Student: The target is ferredoxin from Cyanobacteriota: MSDILPDKSPSSRCVMVCQNRTCRKQGAAKVLAAFQLHPVPKTTVVSSNCLGQCGNGPMVLVLPEQIWYSRVQPAEVPAVVERHLRGGCPVANMLYSPR

The starting nanobody, numbered sequentially along its chain, is: EVQLVESGGGLVQPGGSLRLSCAASGRSIRLFLMAWYRQAPGKGRELVAGIITPSLIKYADSVKGRFTISRDNAKNTLYLQMNSLRPEDTAVYYCAAVEYSTITSSDLFGAKLDYWGQGTLVTVSS

Co-folded model of the target and the binder:
Amino acid sequence: MSDILPDKSPSSRCVMVCQNRTCRKQGAAKVLAAFQLHPVPKTTVVSSNCLGQCGNGPMVLVLPEQIWYSRVQPAEVPAVVERHLRGGCPVANMLYSPR
Amino acid sequence: EVQLVESGGGLVQPGGSLRLSCAASGRSIRLFLMAWYRQAPGKGRELVAGIITPSLIKYADSVKGRFTISRDNAKNTLYLQMNSLRPEDTAVYYCAAVEYSTITSSDLFGAKLDYWGQGTLVTVSS
């Protein structure tokens, strides 16, 4: 349930988790839930439809940095949260170069 | 708050080209889904093109192959290159934006846009 009190600090980052049908069959619902369980200040987690890369799902896109992760498993989410979102260091072995 | 100002509209012959610009101020467009919409006389507003990243772009079927959307985050400006223009492209073209963090629709390019420019008229006529 949304908090009715306004947040006057705008989010500086958005994590888009693909929930397209193909990505969901690959476990994207659990990936979205894993991100939601690890909140990061100034970062919003967004459910998205097709990100154009569905054959490589579950897909995650971090904005405004434009960092793509592919084949993301729920167990890998804490590493993304701690190393990338909190620590500023994208998780190199998970990176995807979109076409 | 972000303010959007379109420019580059005008009268052009069929087959011609125009480049529209949308200068943004107040906030960085890096944080926004950016789009071009158009409204022809007597018709509803329709999406022309939307952009999130260079790899995540949507075009209306009617403009694919002829129009190119791009953004320059350093200049805080959105562009629409329109080639092979046709009379049916005649419309008022609007720059529009929504902040990524406020999007609630899983259809990203169908999301409600919160910020709109005043529009620039493109007339394609011989």
């Amino acid at each position: 349930m949304s908090d009715i009190l306004p947040d006057k600090s705008p989010s500086s980052r958005c994590v888009m988790v693909c929930q397209n049908r193909t990505c969901r069959k690959q476990g994207a619902a659990k990936v979205l839930a894993a991100f939601q369980l690890h909140p990061v200040p100034k970062t919003t987690v967004v459910s998205s439809n097709c990100l154009g890369q569905c054959g490589n799902g579950p897909m995650v896109l971090v904005l405004p940095e434009q960092i793509w992760y592919s084949r993301v498993q729920p167990a890998e989410v804490p590493a993304v949260v701690e190393r990338h979102l909190r620590g500023g260091c994208p998780v190199a072995n998970m990176l995807y170069s979109p076409r | 708050e972000v303010q959007l100002v379109e420019s580059g509209g005008g009268l052009v012959q069929p087959g011609g080209s125009l480049r529209l610009s949308c200068a943004a101020s107040g906030r960085s467009i890096r944080l926004f889904l950016m789009a071009w919409y158009r409204q022809a006389p007597g018709k509803g507003r329709e999406l022309v093109a939307g952009i999130i990243t260079p790899s995540l772009i949507k075009y209306a079927d009617s403009v694919k192959g002829r129009f190119t959307i791009s953004r320059d985050n350093a200049k805080n400006t959105l562009y629409l290159q329109m080639n092979s223009l046709r009379p049916e492209d005649t419309a008022v073209y609007y720059c529009a934006a929504v902040e990524y963090s406020t999007i609630t629709s899983s259809d990203l390019f169908g999301a409600k846009l919160d910020y709109w420019g005043q529009g620039t008229l493109v007339t394609v006529s011989s």

All structures and binding effects here are computed, not measured.

What does D107T with L108N do?

Tutor: In the binder's CDR3, D107 grazes target N49, and L108 rests against target M16 and S48. The pair is predicted to be tolerated, scoring about level, so the start remains the running best. The pose shifts: T107 makes a backbone hydrogen bond to target N49, while N108 contacts N49 and hydrogen-bonds to the target's C50 backbone. These polar contacts may offset the lost hydrophobic packing.

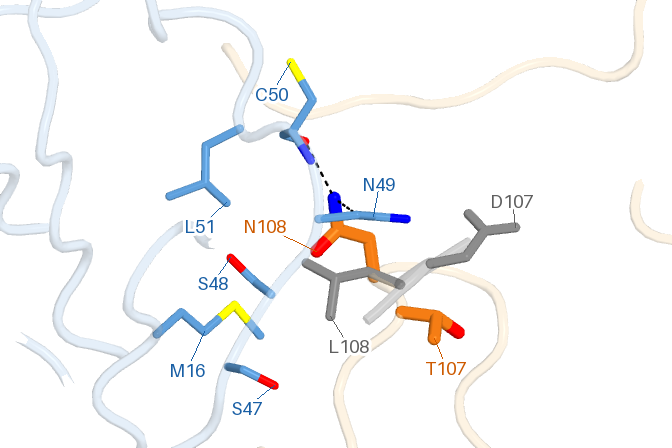
L108N and D107T near target M16, S48, N49 and C50, with old side chains gray, new ones orange and target residues blue. The close-ups each come from a single predicted structure, whose polar contacts are dashed; the text counts only contacts that most of the models share.

Student: What about L56D with Y100T?

Tutor: L56 in CDR2 touches target L51, and Y100 in CDR3 touches target C14 and L63. This mutant scores far below the start and cannot be placed reliably. Adding charge and removing a ring probably both undermine hydrophobic packing, though their effects are inseparable here.

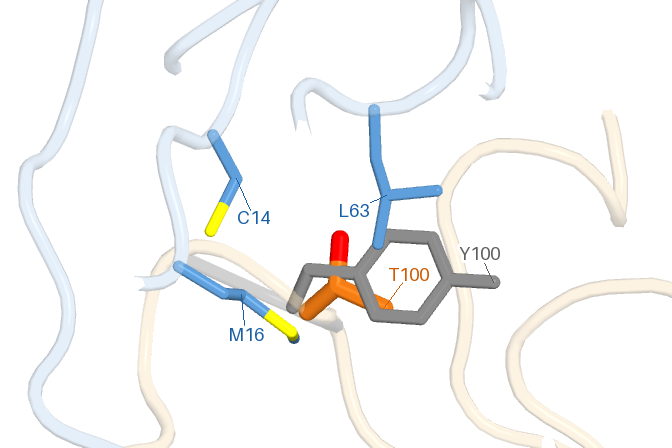
Y100T overlaid on the earlier pose, near target C14, M16 and L63.

Student: And T53F with E99V?

Tutor: T53 in CDR2 lies against target Q66, while E99 in CDR3 skims target P10 and S11. Predicted affinity falls sharply. No dependable pose emerges, so crowding by the bulky phenylalanine is only a guess.

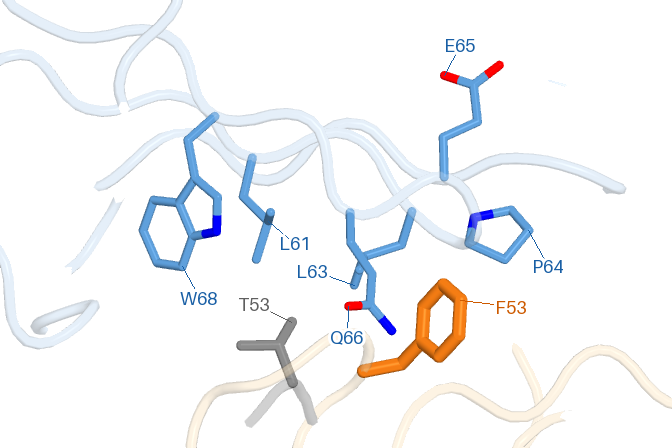
T53F overlaid on the earlier pose, near target L61, Q66 and W68.

Student: How does S106L with D107T fare?

Tutor: S106 in CDR3 contacts target S48 and shares a backbone-to-backbone hydrogen bond with target N49, which D107 grazes. The mutant scores below the start. T107 leans on N49, but L106 loses the backbone bond and only brushes target S47. Leucine may seat the loop poorly.

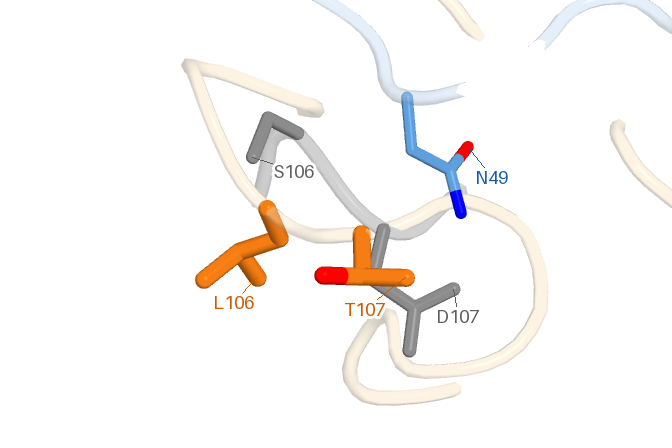
S106L and D107T near target N49, with the old binder overlaid on the new pose.

Student: What happens with S106H and L108V?

Tutor: S106 touches target S48 and N49, and L108 touches target M16 and S48. Predicted affinity rises, making this the running best. H106 keeps the backbone bond, lies against target Q19, S48 and N49, and hydrogen-bonds to target S47. V108 retains leucine's contacts. A flat, polar ring plausibly suits this polar patch, though either change could contribute.

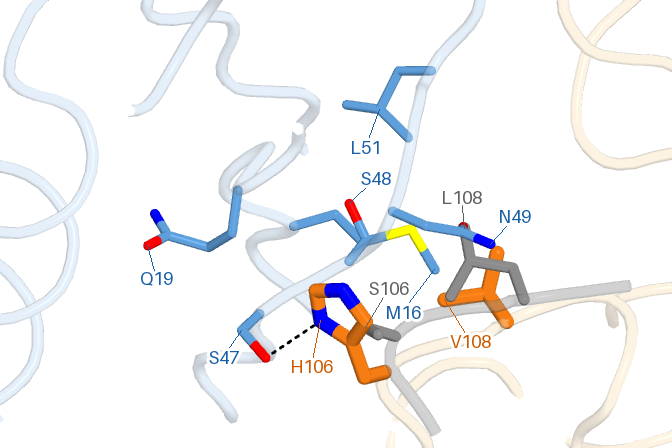
S106H and L108V near target M16, Q19, S47, S48 and N49.

Student: From there, what about H106S with D107N?

Tutor: H106 engages target Q19 and S47 through N49, and D107 now hydrogen-bonds to N49. The pair is predicted to be harmful. S106 keeps the backbone bond and touches S47 but loses the ring's wider packing, while N107 finds no steady partner. Either loss could matter.

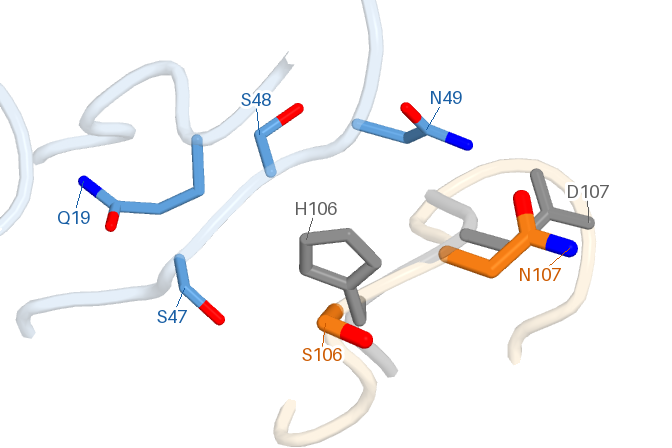
H106S and D107N near target Q19, S47, S48 and N49.

Student: And S55G with H106S?

Tutor: S55 in CDR2 meets target P98, and H106 covers the patch around target N49. The mutant scores far below the running best, with no trustworthy pose. Glycine may loosen CDR2 just as CDR3 loses its ring.

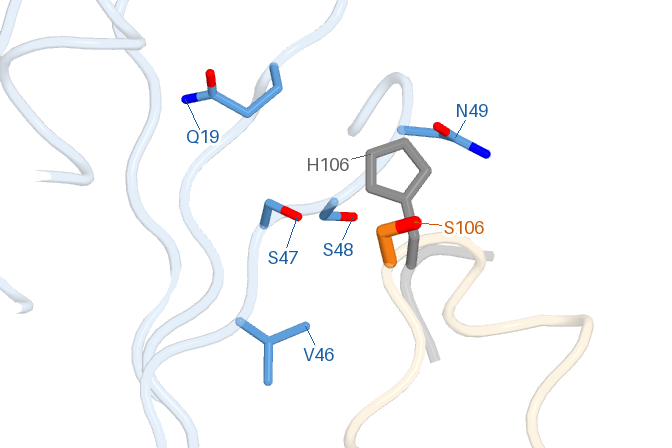
H106S near target Q19, S47, S48 and N49.

Student: What does R30Y with H106Y do?

Tutor: R30 in CDR1 hardly reaches target P64 at this stage, while H106 contacts target Q19 and S47 through N49. The pair is predicted to be advantageous and becomes the running best, with V108 carried along. Y30 settles against P64, and Y106 keeps histidine's packing and backbone bond, though not the S47 hydrogen bond. Aromatic rings stack well on proline, which may explain the gain, but neither change is isolated.

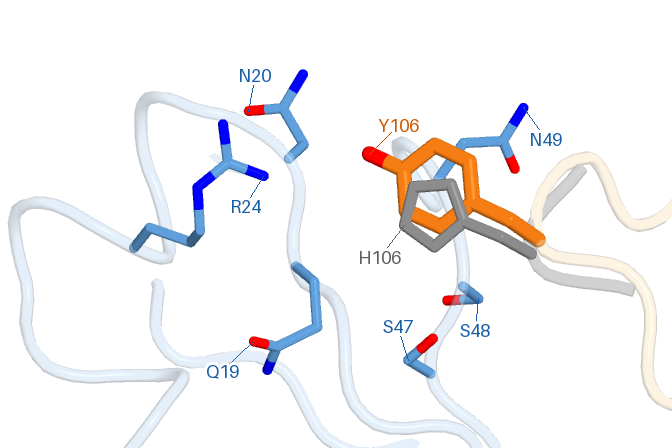
H106Y near target Q19, S48 and N49.

Student: How about I52L with Y106S?

Tutor: I52 in CDR2 touches target L63, and Y106 spans target Q19, S48 and N49. Predicted affinity falls steeply. L52 keeps L63 and adds target M16, while S106 retains only S48 and the backbone bond. Losing the ring probably hurts, but the contacts don't explain so large a drop.

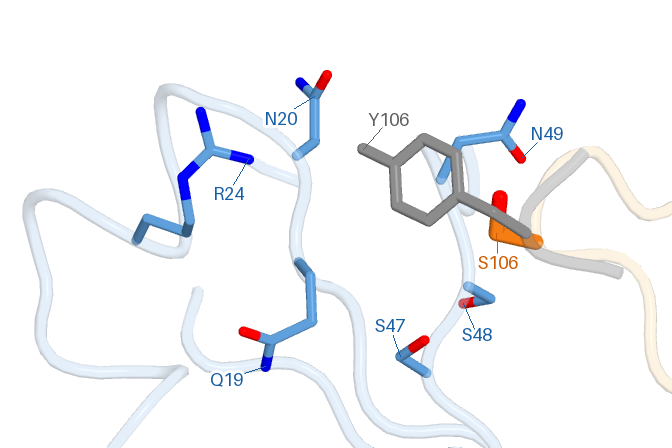
Y106S near target Q19, S48 and N49.

Student: And S55R with Y106S?

Tutor: S55 sits against target P98, and Y106 against target Q19, S48 and N49. This scores below the running best. R55 also reaches target R99, but S106 keeps only its backbone bond, and binder L56 loses a contact with target W68. Lost packing is a likely cause, and two neighboring arginines may also repel.

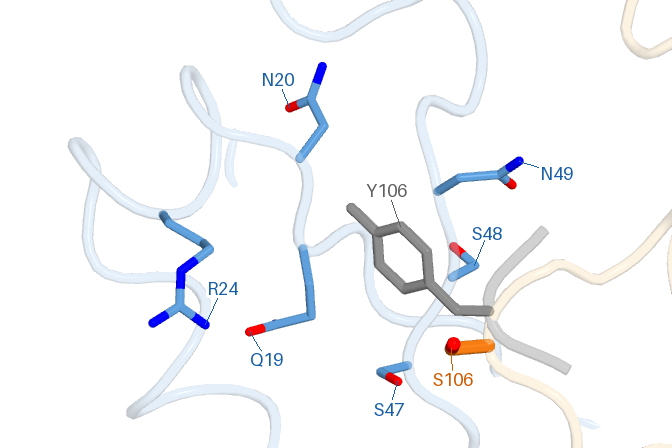
Y106S beside target Q19, N20, S48 and N49.

Student: What about Y106S with D107N?

Tutor: Y106 covers target Q19, S48 and N49, and D107 hydrogen-bonds to N49. The pair is predicted to be damaging. Both positions keep their hydrogen bonds to N49, but the ring's packing disappears. That suggests the packing matters, although removing the aspartate's charge may count too.

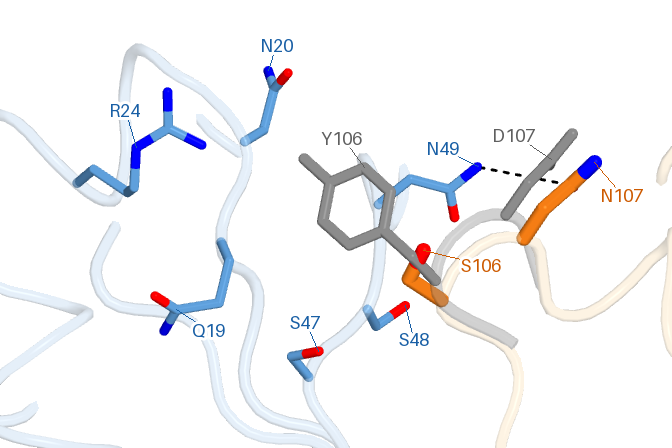
Y106S and D107N near target Q19, S48 and N49.

Student: How does S55L with V108Y fare?

Tutor: S55 touches target P98, and V108 touches target M16. The mutant scores far below the running best. L55 adds target R99 and Y108 adds target S48 and L51, yet binder D107 loses its hydrogen bond to target N49. The extra bulk may disturb the loop's fit despite touching more of the target.

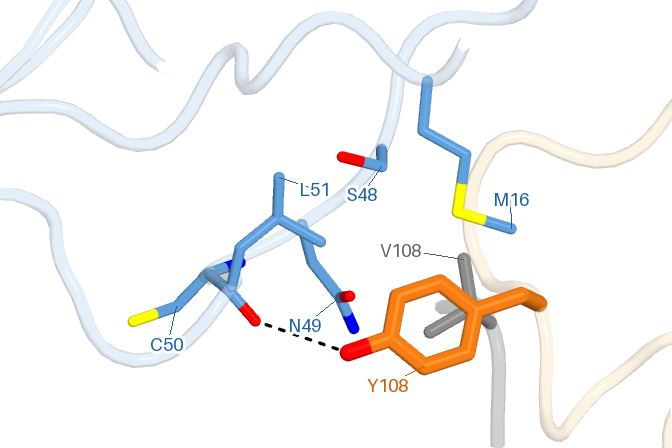
V108Y near target M16, S48, N49 and L51.

Student: And Y30L with S101T?

Tutor: Y30 rests on target P64, and S101 in CDR3 on target S12. Predicted affinity falls. L30 only skims target P64 and Q66, and T101 moves to target S11 and T44. Other CDR3 contacts rearrange: Y100 trades target P64 for C14, and V108 trades target M16 for S48. Poorer coverage of the proline may be responsible.

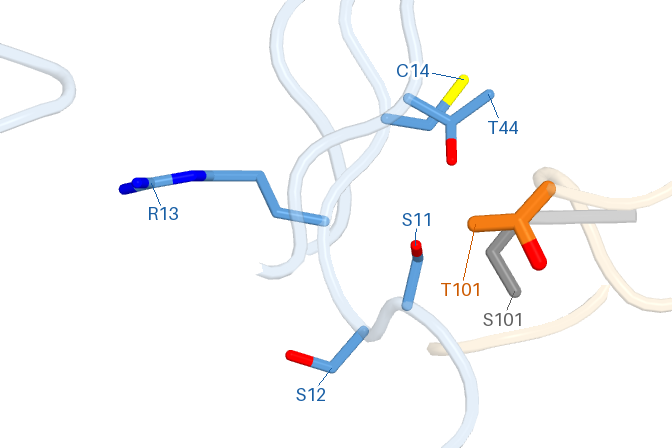
S101T near target S11, S12 and T44.

Student: What happens with S101E and Y106W?

Tutor: S101 contacts target S12, and Y106 contacts target Q19, S48 and N49. The pair is predicted to be very harmful. W106 keeps tyrosine's contacts and E101 even adds a hydrogen bond to S12, so the contacts don't explain it. Partly burying a charge or accommodating a larger ring might be costly.

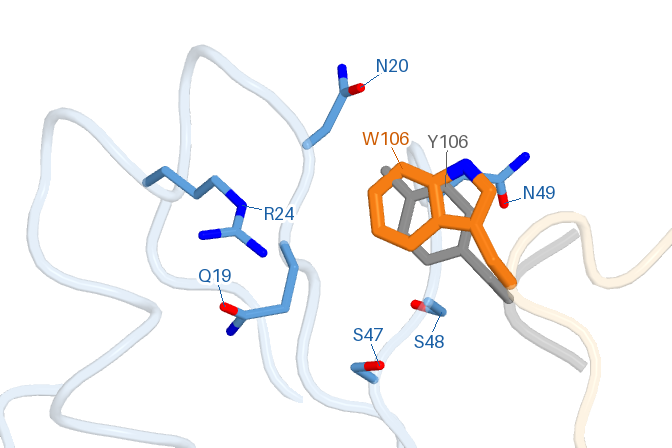
Y106W near target Q19, S48 and N49.

Student: What about Y30V with S101Q?

Tutor: Y30 lies against target P64, and S101 against target S12. Predicted affinity falls a long way. Q101 still meets S12, but V30 scarcely reaches P64, binder Y100 loses P64, and binder V108 loses target M16. Valine may be too small to cover the proline, and the longer glutamine may displace CDR3.

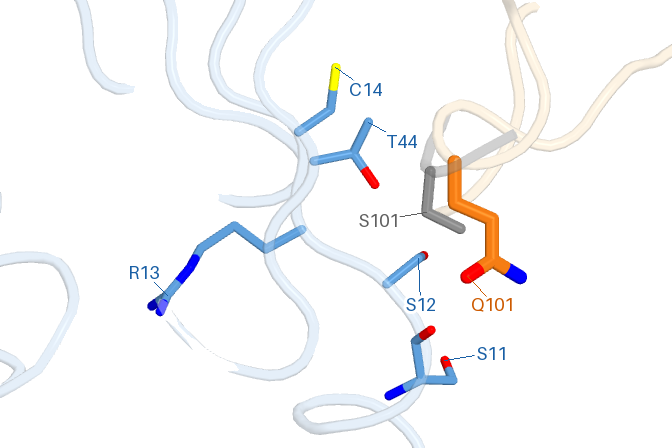
S101Q near target S11, S12 and T44.

Student: And Y30V with Y106W?

Tutor: Y30 touches target P64, and Y106 touches target Q19, S48 and N49. This is predicted to be strongly damaging. V30 does contact P64 here, but binder Y100 loses it. W106 keeps Q19, N49 and the backbone bond while losing S48. The tyrosines seem to fit better, though the blame cannot be divided.

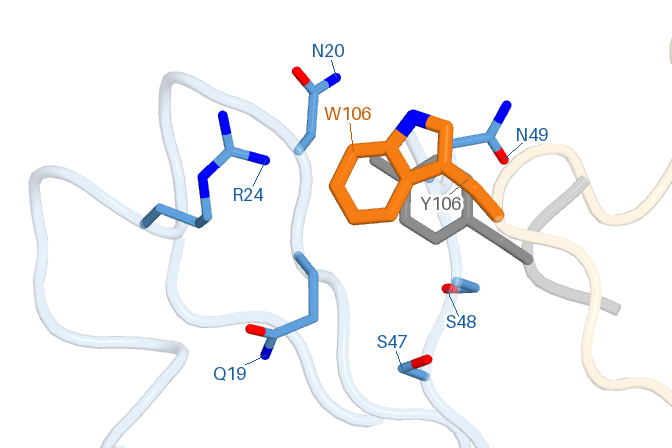
Y106W beside target Q19, N20, S48 and N49.

Student: Which design comes out best overall?

Tutor: The one carrying R30Y, S106Y and L108V. It scores far above the start, and its interface is predicted with moderate confidence. Its sequence is: EVQLVESGGGLVQPGGSLRLSCAASGRSIYLFLMAWYRQAPGKGRELVAGIITPSLIKYADSVKGRFTISRDNAKNTLYLQMNSLRPEDTAVYYCAAVEYSTITSYDVFGAKLDYWGQGTLVTVSS

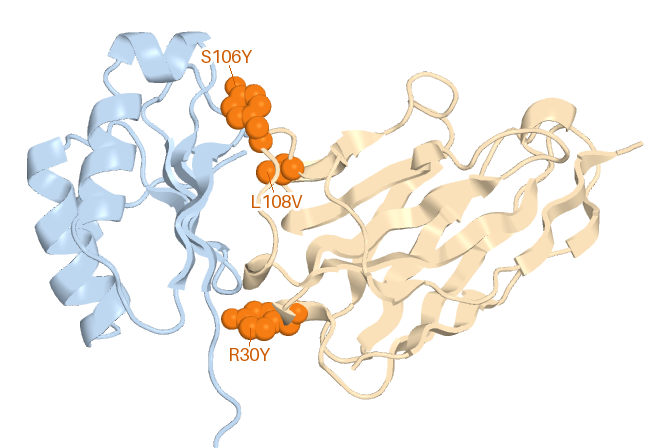
The final complex, with target pale blue, binder pale orange and side chains that differ from the start as orange spheres.

Student: What does this target want from a binder?

Tutor: The predictions favor a medium-sized polar ring at binder position 106, tyrosine or histidine, covering target Q19, S48 and N49 while the backbone bonds to N49. Beside it, they favor D107 hydrogen-bonding to N49 and a compact V108 against target M16.

They also favor surrounding target P64 with binder Y30, L31 and Y100, and keeping hydrophobic contacts from binder I52 and Y100 to target L63, and from binder L56 to target L51 and W68. Binder T53, S55 and S101 stay small and polar.

They disfavor serine, leucine or tryptophan at 106, smaller aliphatic residues at 30, added bulk at 53, 55, 101 or 108, and swapping L56 and Y100 for small polar residues. Every mutant pairs two changes, so each of these single-position preferences remains an inference.